How changes to a nanobody alter its predicted binding to a DUF1871 family protein

Target, a DUF1871 family protein from Haemophilus: MEINEIRTIFLKYWDPILIGDNELLIDEYDNYVNSMFGYLKRDNIDIDDIVDLLILFENEMGVETDLYTKRNVASKLIK

Starting binder, a nanobody, with residues numbered straight along the chain: EVQLVESGGGLVQAGGSLRLSCVASGITFEDYLLAWYRQPPGNERDWVATIFEGRTRYADSVKGRFTVSRDNAKNTLYLQMNSLEPEDTATYYCWDRFNNIWGQGTLVTVSS

Every structure and every outcome below is computed, with each candidate judged on its predicted binding interface; nothing here has been measured.

1. The first candidate changes Tyr32 to Asp in CDR1 and Arg97 to Gln in CDR3. Predicted affinity falls sharply, so the starting design stays in place. There, Tyr32 packs against the target's Arg42, while Arg97 forms salt bridges with the target's Asp49 and Asp52 and hydrogen-bonds to the backbone of Asp48. The model settles on no reliable placement for the new side chains. Losing a positive charge that faces acidic residues probably hurts, but the two changes can't be separated.

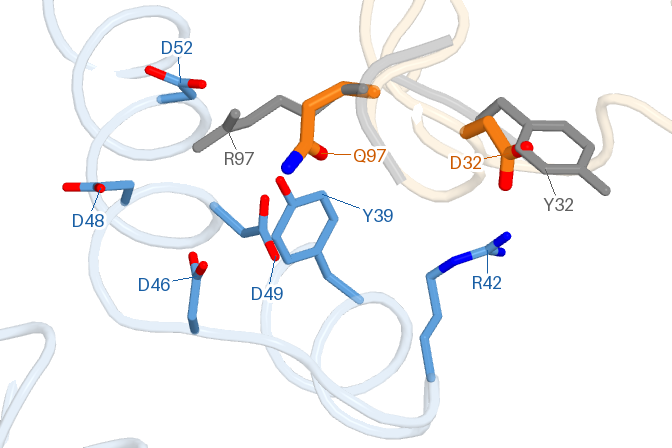
Tyr32 to Asp and Arg97 to Gln, laid onto the earlier design's pose, with the old side chains gray, the new ones orange and target residues, including Arg42, Asp49 and Asp52, blue. Each close-up shows one of several predicted models, with close polar atoms joined by dashes; a bond that most other predictions lack is treated as absent in the text.

2. Next come Gly54 to Asp and Tyr58 to Trp, both in CDR2. This candidate scores above the starting design and becomes the best design so far. Neither position has a steady target contact before or after. The differences appear at neighbors: the binder's Arg55 gains a hydrogen bond to the target's Ser35 and packing on Leu56, while the binder's Thr50 loses its packing on Leu56. The benefit may be indirect, and the contacts don't show which change matters.

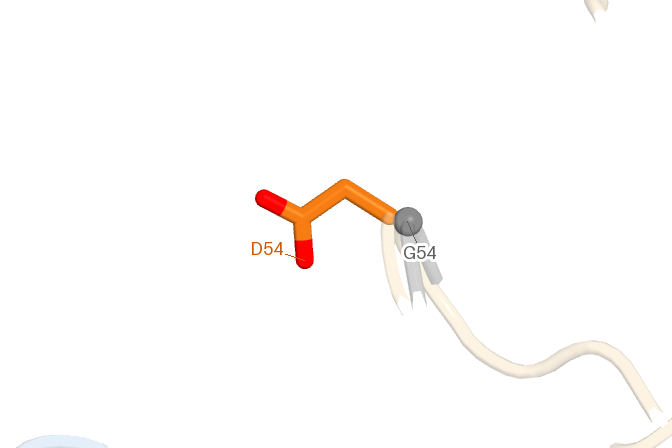
Gly54 to Asp, with no target residue close enough to be drawn.

3. This candidate changes Arg57 to Gly in CDR2 and Arg97 to Gln in CDR3. It is predicted to be badly damaging, and neither change is kept. In the best design so far, Arg57 packs on the target's Ile55 and Asn59, and Arg97 pairs with Asp49 and Asp52. The variant has no dependable modelled pose. Removing two positive charges at once plausibly weakens the attraction to an acidic target surface.

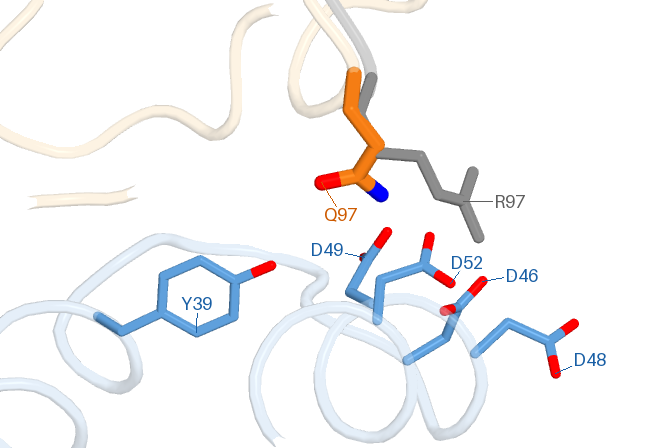
Arg97 to Gln, laid onto the earlier design's pose, near the target's Asp48, Asp49 and Asp52.

4. Three changes arrive together: Leu33 to Trp in CDR1, Thr56 to Leu in CDR2 and Phe98 to Trp in CDR3. The modelled interaction gets much weaker, and the best design so far stands. Leu33 had packed on the target's Tyr39 and Asp52, and Phe98 on Tyr39, Arg42, Ile45 and Asp49; Thr56 made only marginal contact. No trustworthy new contacts can be read. The bulk of two tryptophans may be hard to fit, though this is only an inference.

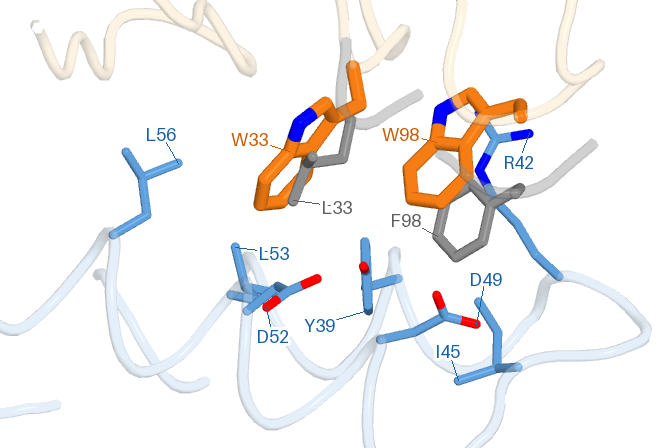
Leu33 to Trp and Phe98 to Trp, near the target's Tyr39, Arg42 and Asp52.

5. Here Arg55 in CDR2 becomes Gly and Phe98 in CDR3 becomes Tyr. Predicted affinity drops by a large margin, and the changes are dropped. Arg55 had formed a salt bridge with the target's Glu60, a hydrogen bond to Ser35 and packing on Tyr32, Leu56 and Phe57. Glycine has no side chain to replace any of that, which likely contributes. Phe98 to Tyr is a gentler swap, but its share is unknown, since the variant's pose is unreliable.

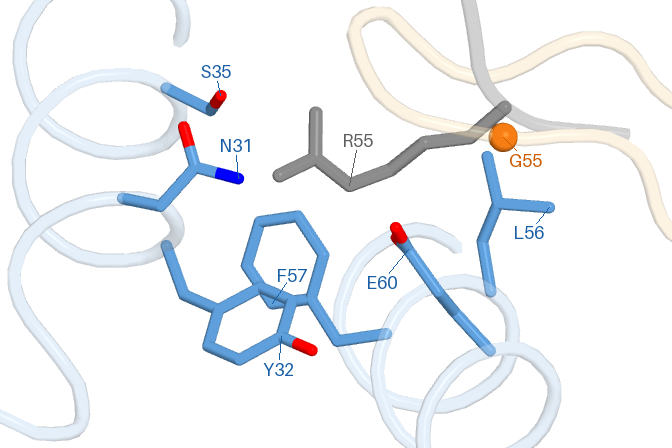
Arg55 to Gly, laid onto the earlier design's pose, near the target's Ser35, Phe57 and Glu60.

6. The pair now is Ile51 to Leu and Arg55 to Asn, both in CDR2. It scores far below the best design so far, which is unchanged. Ile51 had only a marginal contact with the target's Leu56, whereas Arg55 had the same broad set of contacts as before. Asparagine is shorter and uncharged, so it cannot keep the salt bridge to Glu60; that is a likely, unproven reason. The model gives no firm pose to check it against.

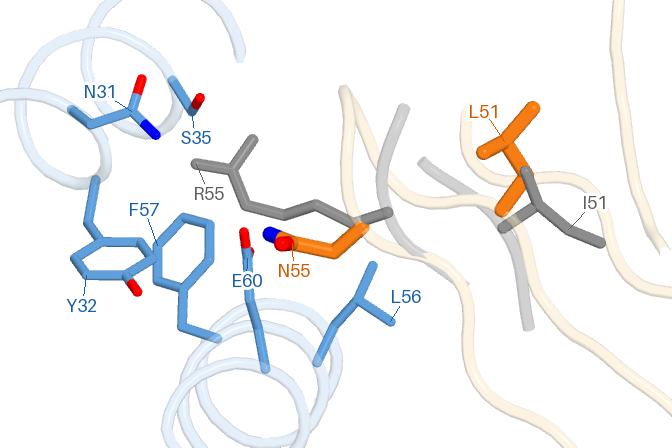
Ile51 to Leu and Arg55 to Asn, laid onto the earlier design's pose, near the target's Ser35, Leu56 and Glu60.

7. Phe52 to Tyr and Glu53 to Ile, neighbors in CDR2, make up this candidate. The combination is computed to be strongly unfavorable and goes no further. Phe52 had packed on the target's Tyr39 and Leu53, and Glu53 had hydrogen-bonded to Ser35. Isoleucine's side chain cannot form that hydrogen bond, which may explain part of the loss. Whether the hydroxyl added at position 52 also matters can't be told from an unsettled pose.

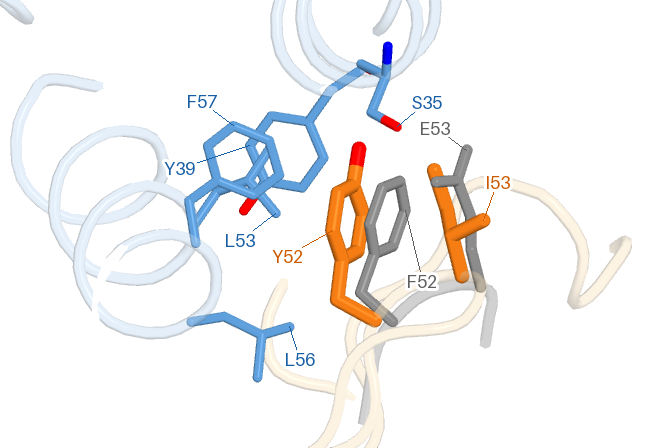
Phe52 to Tyr and Glu53 to Ile, laid onto the earlier design's pose, near the target's Ser35, Tyr39 and Leu53.

8. This candidate combines Arg57 to Gly, Arg97 to Gln and Asn100 to Lys, the last two in CDR3. Predicted affinity rises, and all three changes carry forward. Gln97 swaps salt bridges for hydrogen bonds to the target's Tyr39, Arg42, Asp49 and Asp52. Lys100 forms a salt bridge with Asp49, despite sitting near the like-charged Arg42. Arg55 now hydrogen-bonds to Asn31 instead of Ser35. The first two changes failed together in candidate 3, so adding Lys100 makes the difference, perhaps by restoring a positive charge near Asp49.

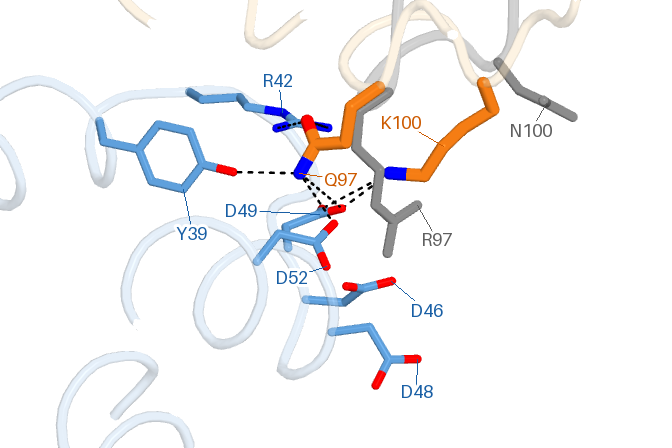
Arg97 to Gln and Asn100 to Lys, near the target's Tyr39, Arg42, Asp49 and Asp52.

9. Phe52 to Leu in CDR2 is tried with Phe98 to Ser in CDR3. The modelled interaction weakens greatly, so both phenylalanines stay. Phe52 had packed on the target's Tyr39, Leu53 and Leu56, and Phe98 on Tyr39 and Arg42. Both changes remove an aromatic ring, and serine is also small and polar, so lost packing is a reasonable suspicion. The new pose is too uncertain to confirm it.

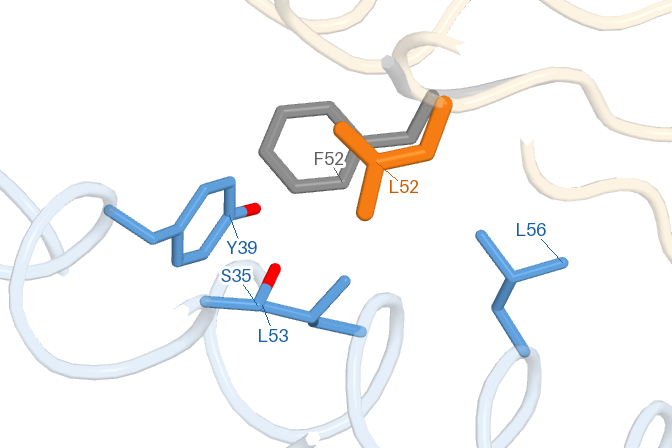
Phe52 to Leu, laid onto the earlier design's pose, near the target's Tyr39, Leu53 and Leu56.

10. Now Arg55 becomes Phe, and Gln97 goes back to Arg. This is predicted to be heavily damaging, and the best design so far is kept. Phe55 still packs widely, touching the target's Asn31, Tyr32, Ser35, Leu56, Phe57 and Glu60, but the hydrogen bonds to Asn31 and the salt bridge with Glu60 are gone. Arg97 regains its salt bridges with Asp49 and Asp52. Packing at position 55 probably doesn't make up for lost polar and charged contacts.

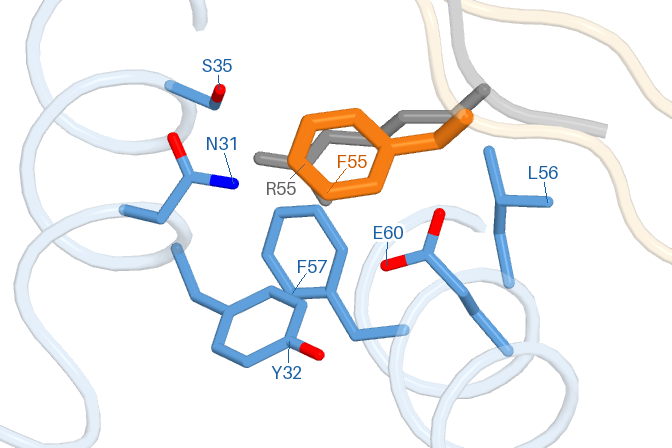
Arg55 to Phe, near the target's Asn31, Phe57 and Glu60.

11. Leu33 to Val in CDR1 joins Phe98 to Ile in CDR3. The candidate ranks far below the best design so far, and neither change is adopted. Leu33 had packed on the target's Asp52, and Phe98 on Tyr39 and Arg42. Both replacements stay greasy but are smaller, and isoleucine is not aromatic, so reduced packing may be the cause. No confident contacts are available for either.

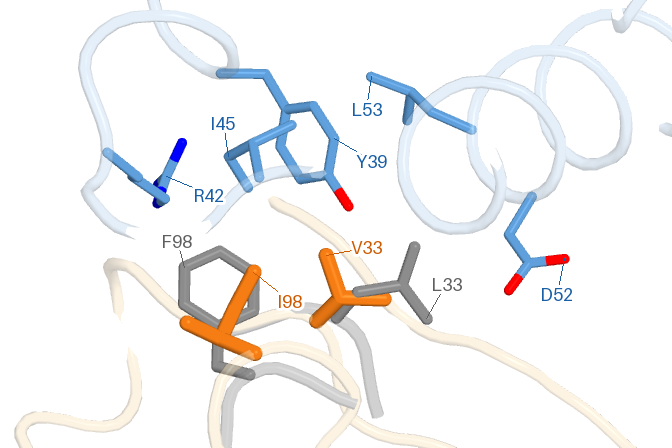
Leu33 to Val and Phe98 to Ile, near the target's Tyr39, Arg42 and Asp52.

12. In this candidate Leu33 becomes Ser and Arg55 becomes Lys. Predicted affinity falls steeply, leaving the best design so far as it was. Lysine keeps the positive charge of Arg55, which had paired with the target's Glu60 and hydrogen-bonded to Asn31. Charge alone may therefore not be enough at position 55, although Leu33 to Ser, which swaps a greasy side chain for a small polar one, could equally be to blame.

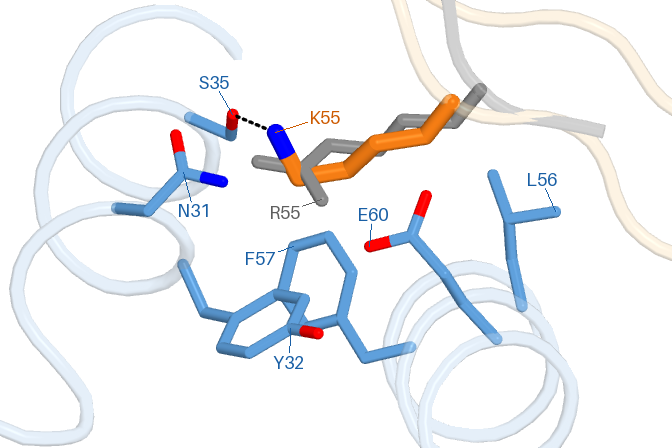
Arg55 to Lys, near the target's Asn31, Tyr32 and Glu60.

13. Arg55 to Phe returns, this time with Thr56 to Phe beside it. The candidate scores below the best design so far, by a clear but less extreme margin, and is set aside. Phe55 again packs broadly while losing the hydrogen bonds to the target's Asn31 and the salt bridge with Glu60. Phe56 makes only marginal contacts, much as Thr56 did. The missing polar and charged contacts are again the likelier explanation.

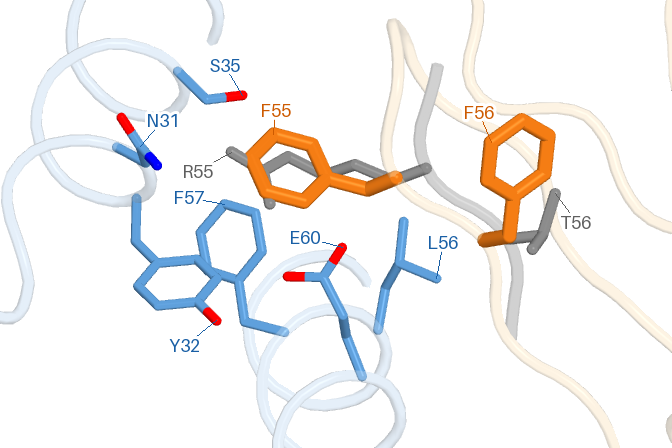
Arg55 to Phe and Thr56 to Phe, near the target's Asn31, Leu56 and Glu60.

14. Thr50 to Leu and Phe52 to Met, both in CDR2, come next. They are computed to be very unfavorable together and are not retained. Thr50 had packed on the target's Leu56, and Phe52 on Tyr39, Leu53 and Leu56. Methionine is greasy but lacks the aromatic ring, which may matter beside these residues. With no reliable pose, the effect of the larger side chain at position 50 stays open.

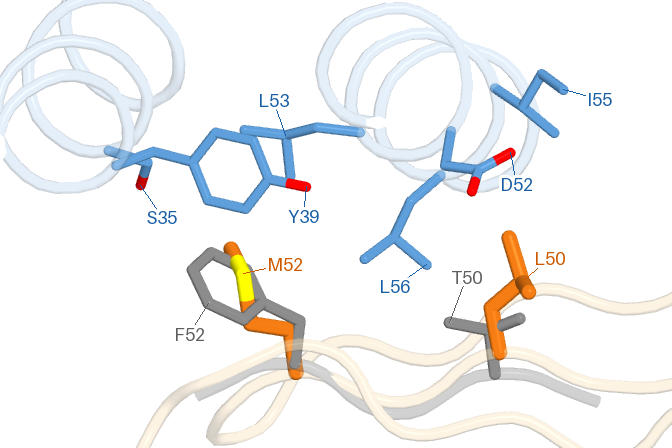
Thr50 to Leu and Phe52 to Met, near the target's Tyr39, Leu53 and Leu56.

15. Two small serines are introduced in CDR2: Thr56 to Ser and Gly57 to Ser. Predicted affinity falls, and the earlier residues remain. Ser57 gains packing on the target's Asn59, and Arg55 gains a hydrogen bond to Ser35, yet the backbone of the binder's Trp58 loses its hydrogen bond to Asn59. That loss may contribute, but the contacts are mixed and don't settle the matter.

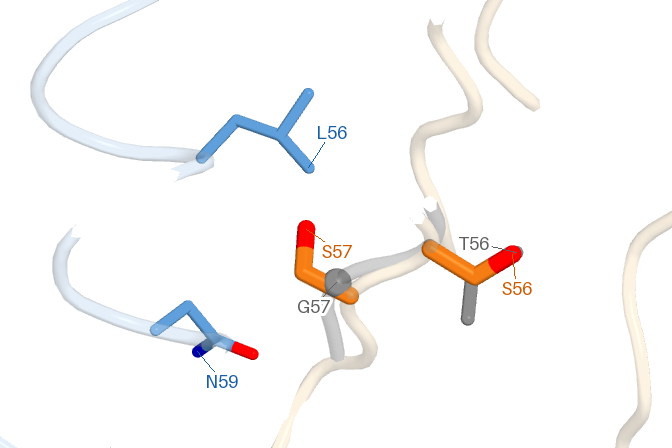
Thr56 to Ser and Gly57 to Ser, near the target's Leu56 and Asn59.

16. Thr56 to Leu is paired with Phe98 to Leu. The modelled interaction becomes much weaker, and the best design so far holds. Leu56 in the binder makes the same faint contacts as Thr56, but Leu98 has no steady contact where Phe98 packed on the target's Tyr39 and Arg42. Gln97 also loses its hydrogen bond to Arg42. New contacts from Asp31 and Tyr32 to Arg42 don't compensate. Lost aromatic packing at position 98 is the likeliest reason.

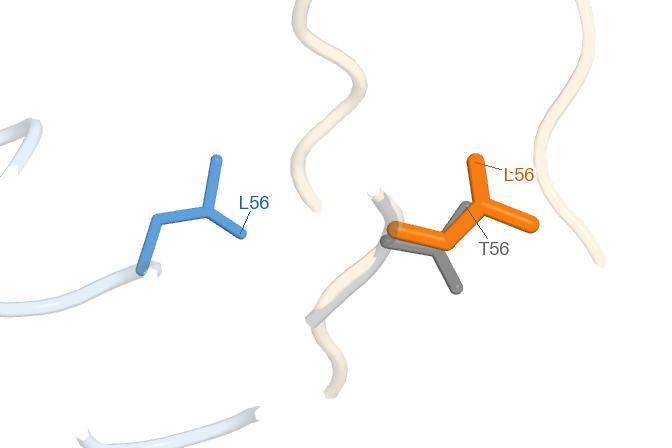
Thr56 to Leu, near the target's Leu56.

17. Asp31 to His and Tyr32 to Asp, side by side in CDR1, form this candidate. Together they are predicted to be advantageous, and both are carried into the best design so far. Neither position has a steady target contact before or after, so the contacts don't explain the gain. Tyr32 to Asp also appeared in candidate 1, in a different background and with a different partner, so its effect seems to depend on context.

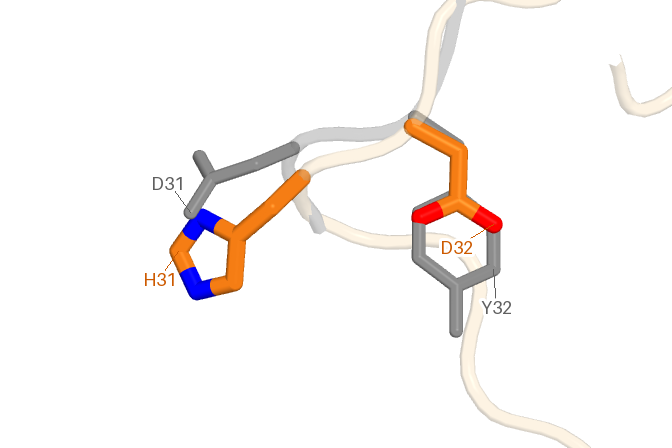
Asp31 to His and Tyr32 to Asp, with no target residue close enough to be drawn.

The overall best is this last candidate, which scores far above the starting design, with moderate confidence in its predicted interface. It carries His31, Asp32, Asp54, Gly57, Trp58, Gln97 and Lys100.

Final design: EVQLVESGGGLVQAGGSLRLSCVASGITFEHDLLAWYRQPPGNERDWVATIFEDRTGWADSVKGRFTVSRDNAKNTLYLQMNSLEPEDTATYYCWDQFNKIWGQGTLVTVSS

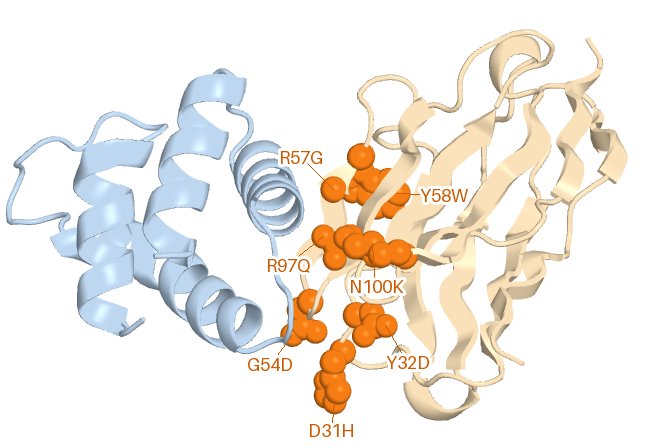
The whole final complex, with the target pale blue, the binder pale orange and the side chains that differ from the start shown as orange spheres.

What does this target want from a binder? The predictions favor arginine at position 55, where it can reach the target's Glu60 and Asn31 while packing on Tyr32, Leu56 and Phe57. Gly, Asn, Lys and Phe all appear there only in losing candidates, though always with a second change. They also favor phenylalanine at 52 and 98, packing around the target's Tyr39; even close relatives such as Tyr or Leu lose, again never tested alone. Leu33 is best left alone on the same cautious terms, and Glu53, tested once, is worth keeping for its hydrogen bond to Ser35.

Near the target's Asp49 and Asp52, the predictions favor Gln97 together with Lys100. Gln97 without Lys100 loses in both candidates that try it, so avoid stripping positive charge here without replacing it. Changes at Thr56 have brought no gain in any combination, while position 57 accepts glycine in a winning set. Finally, positions 31, 32, 54 and 58 show that helpful changes need not touch the target through their side chains, and that the same change can fare differently in another background.